# Fitting a minibinder to a tail fiber assembly protein

The target is a Caudovirales tail fiber assembly protein from Roseovarius indicus, or possibly one domain of it: METMMRKAKIEDGVVVNVEAVNPDSIPDHARGWPECPKWVRKGCAYDDETFSEPEPEPVTADMIEDEAERRVNMVASDRMQGRLLAERQALSAKADKTFDEQARADEIDGAFADIAAIWAASDALIEQDPIPQDFQDDKHWP

The starting design is a 70-residue minibinder: MRRRIKFKSKEIRKAYNAVLIAKFRTQGALSRELYELRNVLSREEYQAASDRKDEIIAAFDRELEEIAAQ

The site is a helical surface running from the target's Phe99 to Glu127, plus Pro142 in a loop. Small alanines at 103, 113, 116, 117, 120, 121 and 124 lie among the acidic Asp106, Glu107, Asp114 and Glu127. The binder lays its first helix along this surface, while its second helix covers the end near Phe99.

All structures and binding changes here are a model's predictions, not laboratory observations. Each round mutates the best design so far, called the parent, and is judged against it.

## Round 1: I21A + R43N

The binder's Ile21 rests against the target's Ala120 and Ala121, and its Arg43 lies on the target's Phe99. One would expect the I21A + R43N variant to bind more weakly than the parent.

The model finds no reliable placement for it. Both mutations shorten a contacting side chain, so lost packing is a plausible cause, though either could be responsible.

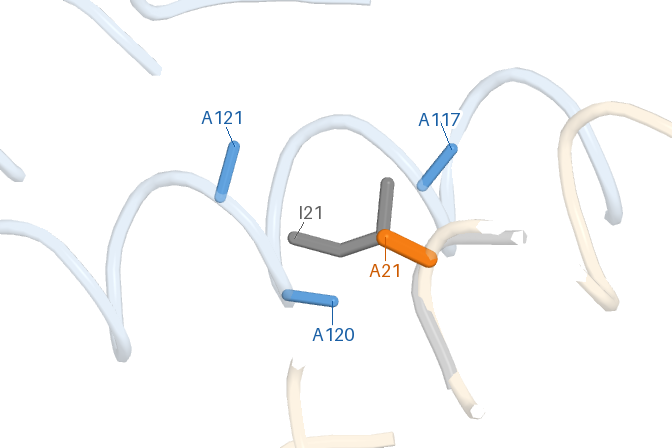
I21A, overlaid on the parent's pose near Ala117, Ala120 and Ala121, with the old side chain gray, the new one orange and target residues blue. Here and below, any dashes link polar atoms that lie close in one sampled model; the text counts only contacts that most of the models share.

## Round 2: F24Y + R43W

The binder's Phe24 covers the target's Ala113, Ala116 and Ala117, while Arg43 meets Phe99. The binder is altered by F24Y + R43W, and its predicted grip tightens. This variant becomes the parent.

Tyr24 keeps Ala116 and Ala117 but leaves Ala113. Trp43 touches the target's Gln102 as well as Phe99. A broad indole ring may suit this aromatic neighbor better than a flexible arginine does, but the gain belongs to the pair.

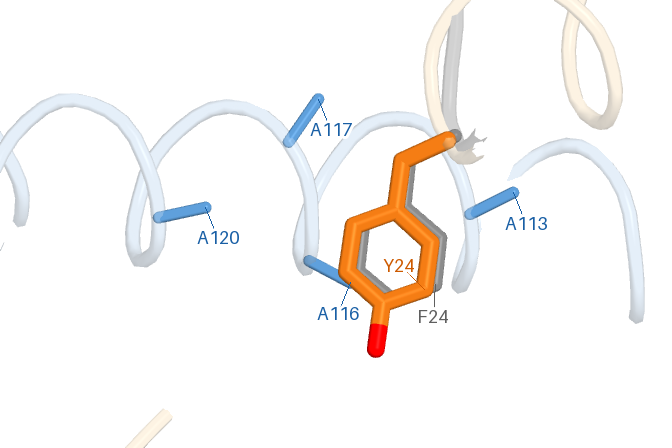
F24Y beside the target's Ala113, Ala116, Ala117 and Ala120.

## Round 3: R13L + Y46H

The binder's Arg13 forms a salt bridge with the target's Glu127. Its Tyr46 lies against Phe99, Ala103 and Asp106, and hydrogen-bonds to that aspartate. R13L + Y46H is predicted to reduce affinity sharply.

No dependable pose emerges. Leucine cannot form a salt bridge, and histidine has less reach than tyrosine, so both ends of the interface may suffer at once.

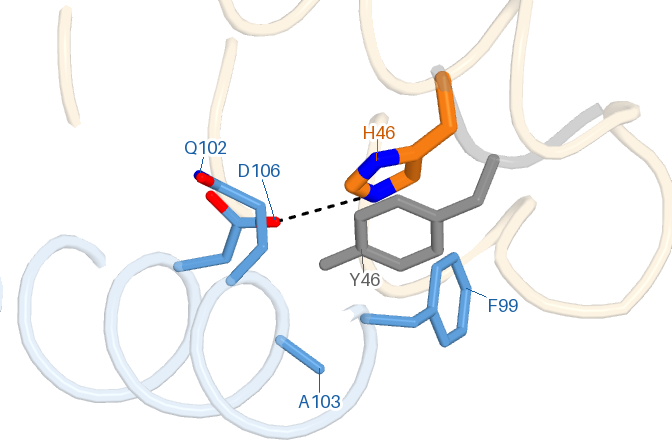
Y46H with the target's Phe99, Gln102, Ala103 and Asp106.

## Round 4: N17Y

The binder's Asn17 hydrogen-bonds to the target's Glu127. Carrying N17Y, the binder forms a much weaker predicted interaction than the parent does.

Tyr17 settles against the target's Trp119 and Asp123, the pose shifts, and the binder's Arg38 loses a contact with Phe99. In this parent, accommodating the ring seems to disturb the fit far along the helix.

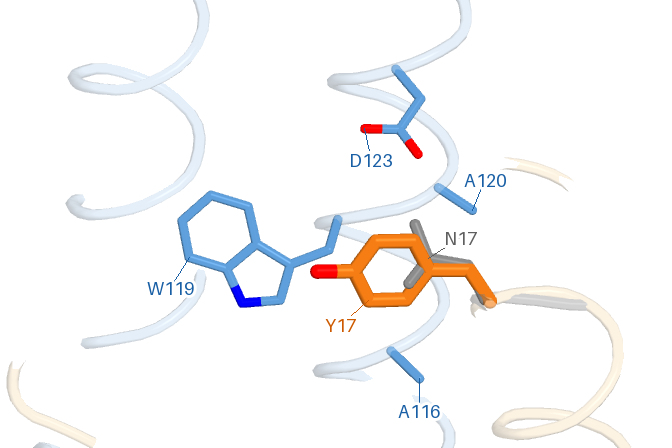
N17Y near the target's Ala116, Trp119, Ala120 and Asp123, with the old binder overlaid on the new pose.

## Round 5: L20A

The binder's Leu20 sits against the target's Ala120. With L20A, the modelled complex seems far more loosely bound.

The variant cannot be placed with confidence. Since the target offers only a methyl group here, the binder probably has to supply the bulk, and a second alanine would leave a gap.

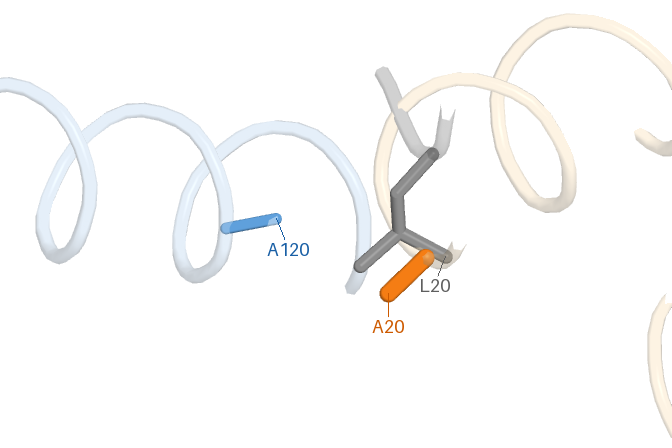
L20A opposite the target's Ala120.

## Round 6: I21R + R32H

The binder's Ile21 contacts Ala120 and Ala121, and its Arg32 makes a salt bridge to the target's Asp114. One would expect the I21R + R32H variant to bind far more weakly than the parent.

Its position on the target is uncertain. Arginine brings a charge to a nonpolar patch, while the shorter, mostly neutral histidine is a poor substitute in a salt bridge. Either could account for the loss.

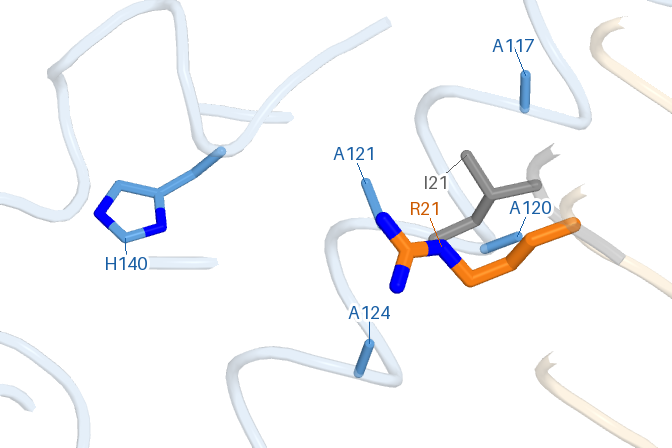
I21R among the target's Ala117, Ala120, Ala121, Ala124 and His140.

## Round 7: E36G

The binder's Glu36, in the first helix, has no lasting contact with the target. Once the binder is altered by E36G, its computed grip is tighter, and the variant becomes the parent.

Gly36 makes no steady contact either, so the contacts do not explain the gain. Removing a negative charge might help against an acidic site, but that is conjecture, and glycine usually costs helix stability.

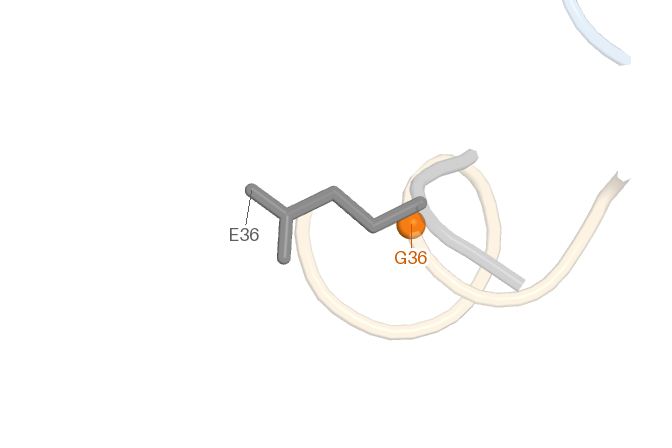
E36G, with no target residue close enough to draw.

## Round 8: R25A + K53R

The binder's Arg25 leans on the target's Pro142, and its Lys53 forms a salt bridge with Asp106. R25A + K53R is predicted to enhance affinity, and both mutations are carried forward.

Ala25 only grazes Ala117 and Pro142, Arg53 keeps the bridge, and the binder's Tyr24 now reaches Ala120. Arginine may engage the carboxylate better, or trimming position 25 may let the helix settle. This round cannot separate the two.

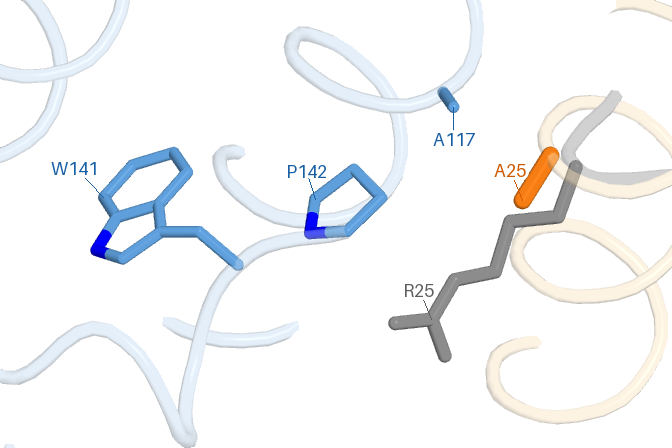
R25A near the target's Ala117, Trp141 and Pro142.

## Round 9: R3E + L20F

The binder's Arg3 lies in a loop with no steady target contact, while Leu20 meets Ala120. Carrying R3E + L20F, the binder forms a predicted interaction that roughly matches the parent's, so the parent stays.

Glu3 remains unengaged, and Phe20 takes over the Ala120 contact. The binder's Tyr24 trades Ala120 for Ala113. Together with round 5, this suggests that position 20 needs hydrophobic bulk but is flexible about its shape.

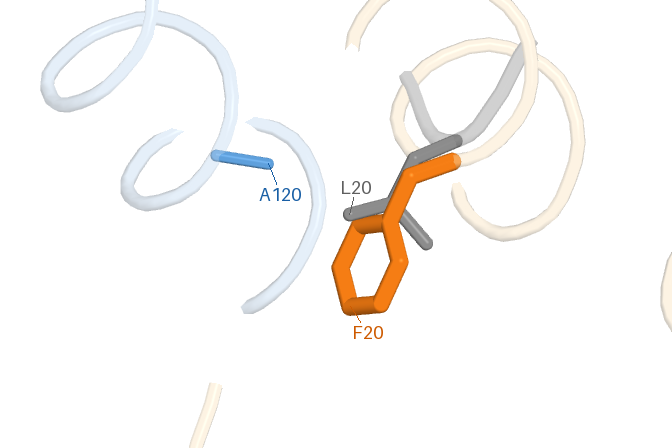
L20F against the target's Ala120.

## Round 10: R3K + N17Y

The binder's Arg3 is again uninvolved, and in this parent Asn17 touches the target's Ala124 while hydrogen-bonding to Glu127. With R3K + N17Y, the modelled complex seems about as tightly bound as before. The parent is kept.

Lys3 makes no steady contact. Tyr17 lies against Asp123, Ala124 and Glu127, without the hydrogen bond. The contrast with round 4 suggests that a mutation's effect depends on its background, here the changes from rounds 7 and 8 plus R3K.

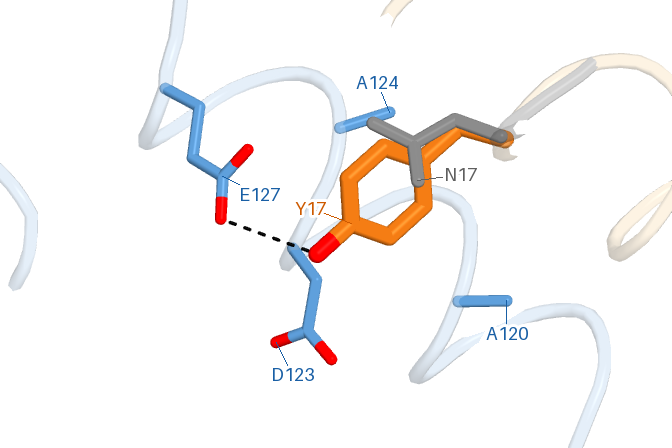
N17Y with the target's Ala120, Asp123, Ala124 and Glu127.

## Round 11: N17Q + A29Y

The binder's Asn17 engages Ala124 and Glu127, while its Ala29 just brushes the target's Asp114. One would expect the N17Q + A29Y variant to bind much more weakly than the parent.

Gln17 holds no steady contact, Tyr29 only skims Ala113, and the binder's Leu20 comes off Ala120. A large ring at position 29 may push the helix away, though the glutamine could also contribute.

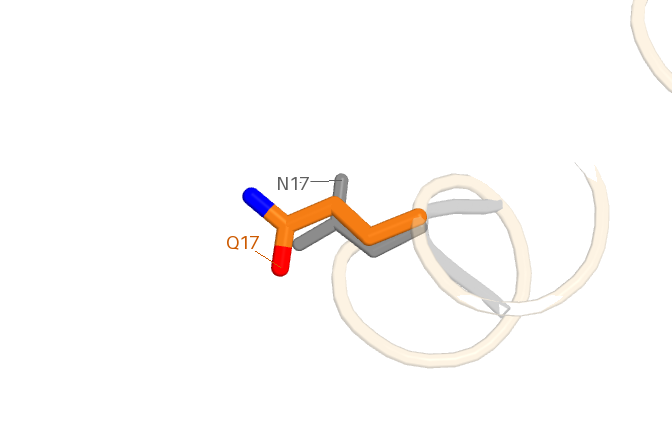
N17Q, with the old binder overlaid on the new pose and no target residue near enough to draw.

## Round 12: R38L

The binder's Arg38 lies against the target's Ala103. The binder is altered by R38L, and its predicted grip loosens greatly.

The model cannot settle on a pose. Leucine might look like a natural partner for alanine, but arginine's longer reach, or its positive charge near the target's acidic residues, probably matters more.

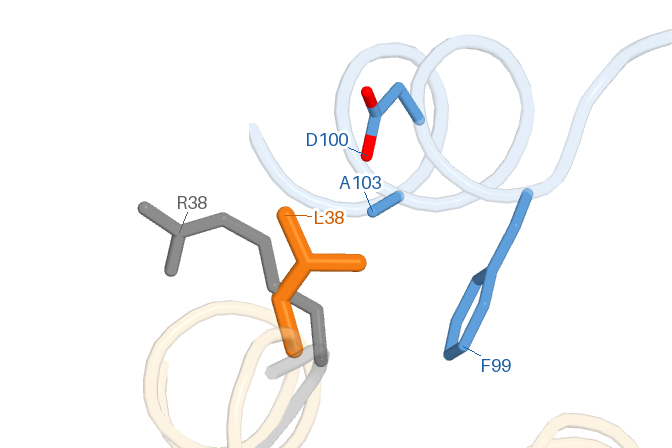
R38L beside the target's Phe99, Asp100 and Ala103.

## Round 13: A29L

The binder's Ala29 makes only glancing contact with Asp114. A29L is predicted to reduce affinity.

The binder adopts a different pose, in which Leu29 scarcely reaches the target's Ala113. Both larger residues tried here accompany weaker predicted binding, which suggests there is little room to spare.

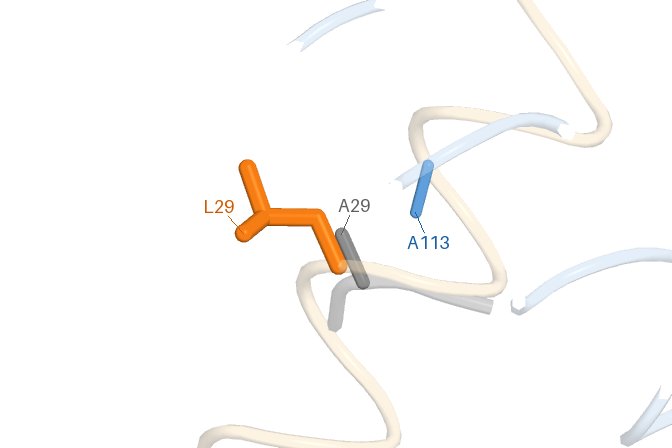
A29L near the target's Ala113, with the old binder overlaid on the new pose.

## Round 14: N17L

The binder's Asn17 again starts against Ala124, hydrogen-bonded to Glu127. Carrying N17L, the binder forms a computed interaction about as strong as the parent's, and the parent stays.

Leu17 contacts the target's Asp123 and Ala124, while the binder's Tyr24 loses Ala120. The hydrogen bond appears dispensable in this background, perhaps because packing compensates, as it may in round 10.

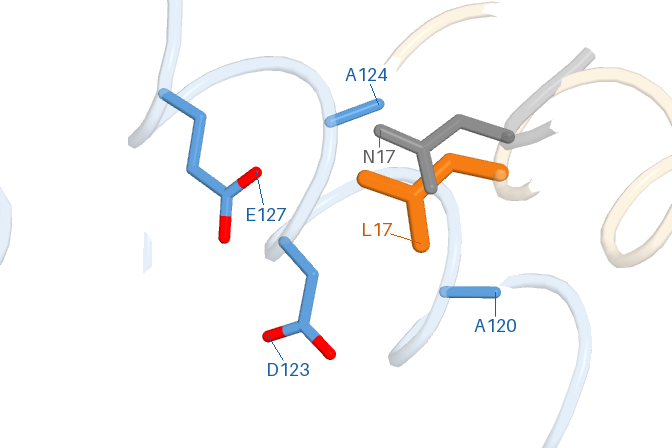
N17L with the target's Ala120, Asp123, Ala124 and Glu127.

## Round 15: I21V + W43R

The binder's Ile21 covers Ala120 and Ala121, and its Trp43 contacts Phe99 and Gln102. With I21V + W43R, the modelled complex seems more loosely bound.

Val21 retains both alanines. Arg43 keeps Phe99 but lacks Gln102, and the binder's Arg38 picks up Phe99. The result fits a preference for tryptophan at 43, although valine's smaller volume could also be to blame.

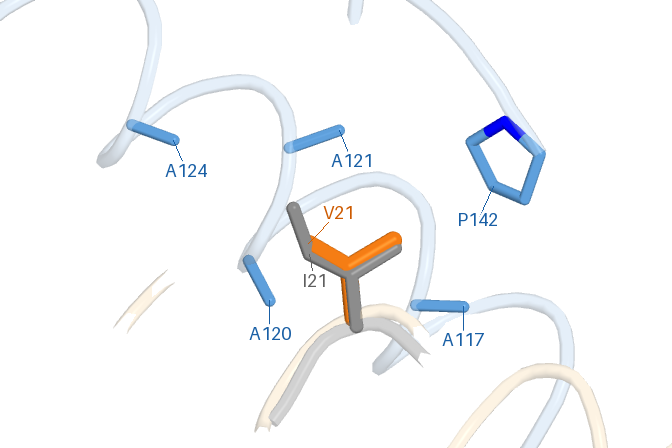
I21V among the target's Ala117, Ala120, Ala121, Ala124 and Pro142.

## Round 16: R32I + Y35L

The binder's Arg32 pairs with Asp114, while its Tyr35 lies against the target's Ala103 and Glu107 and hydrogen-bonds to the glutamate. One would expect the R32I + Y35L variant to bind far more weakly than the parent.

The pose changes, leaving Ile32 without a steady partner and Leu35 just grazing Asp106. Neither side chain can hydrogen-bond to a carboxylate, which likely makes the pair a poor match for this acidic stretch.

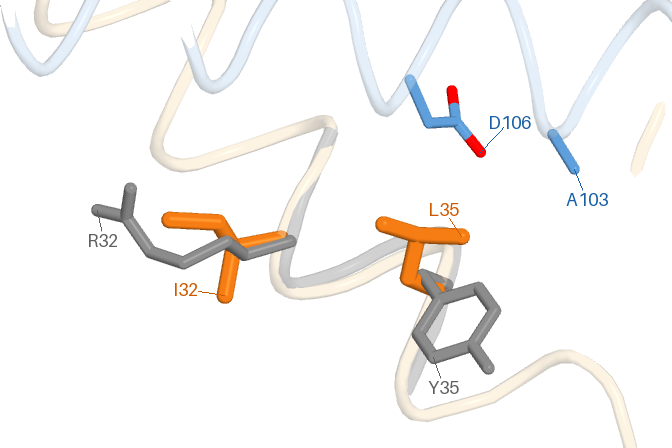
R32I + Y35L near the target's Ala103 and Asp106, with the old binder overlaid on the new pose.

## The final design

The best design is the one from round 8, carrying F24Y + R25A + E36G + R43W + K53R: MRRRIKFKSKEIRKAYNAVLIAKYATQGALSRELYGLRNVLSWEEYQAASDRRDEIIAAFDRELEEIAAQ

It is predicted to bind far better than the starting design, and its interface is modelled with confidence.

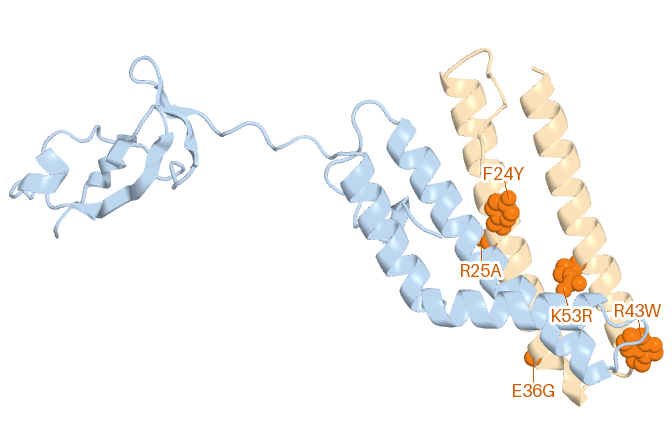
The final complex, with the target pale blue, the binder pale orange and the side chains that differ from the start as orange spheres.

## What this target wants

The predictions favor hydrophobic bulk over the target's alanines. On the binder, that means leucine or phenylalanine at 20, Ile21 over Ala120 and Ala121, and an aromatic ring at 24 over Ala116 and Ala117, with Gln27 covering Ala113. At the Phe99 end, they favor designs with Trp43 and Tyr46, and with Arg38 against Ala103.

The target's acids appear to want positive charges and hydrogen-bond donors. The binder's Arg13 pairs with Glu127, Arg32 with Asp114, Tyr35 with Glu107, and both Tyr46 and Arg53 with Asp106. Evidence for these comes from paired mutations, so their individual importance is uncertain. Asn17 also bonds to Glu127, though leucine, or tyrosine alongside R3K, does about as well in the final background.

The predictions argue against alanine at binder position 20, leucine at 38, bulk at 29, and combinations that shrink or charge Ile21 or strip polar partners from the target's acids.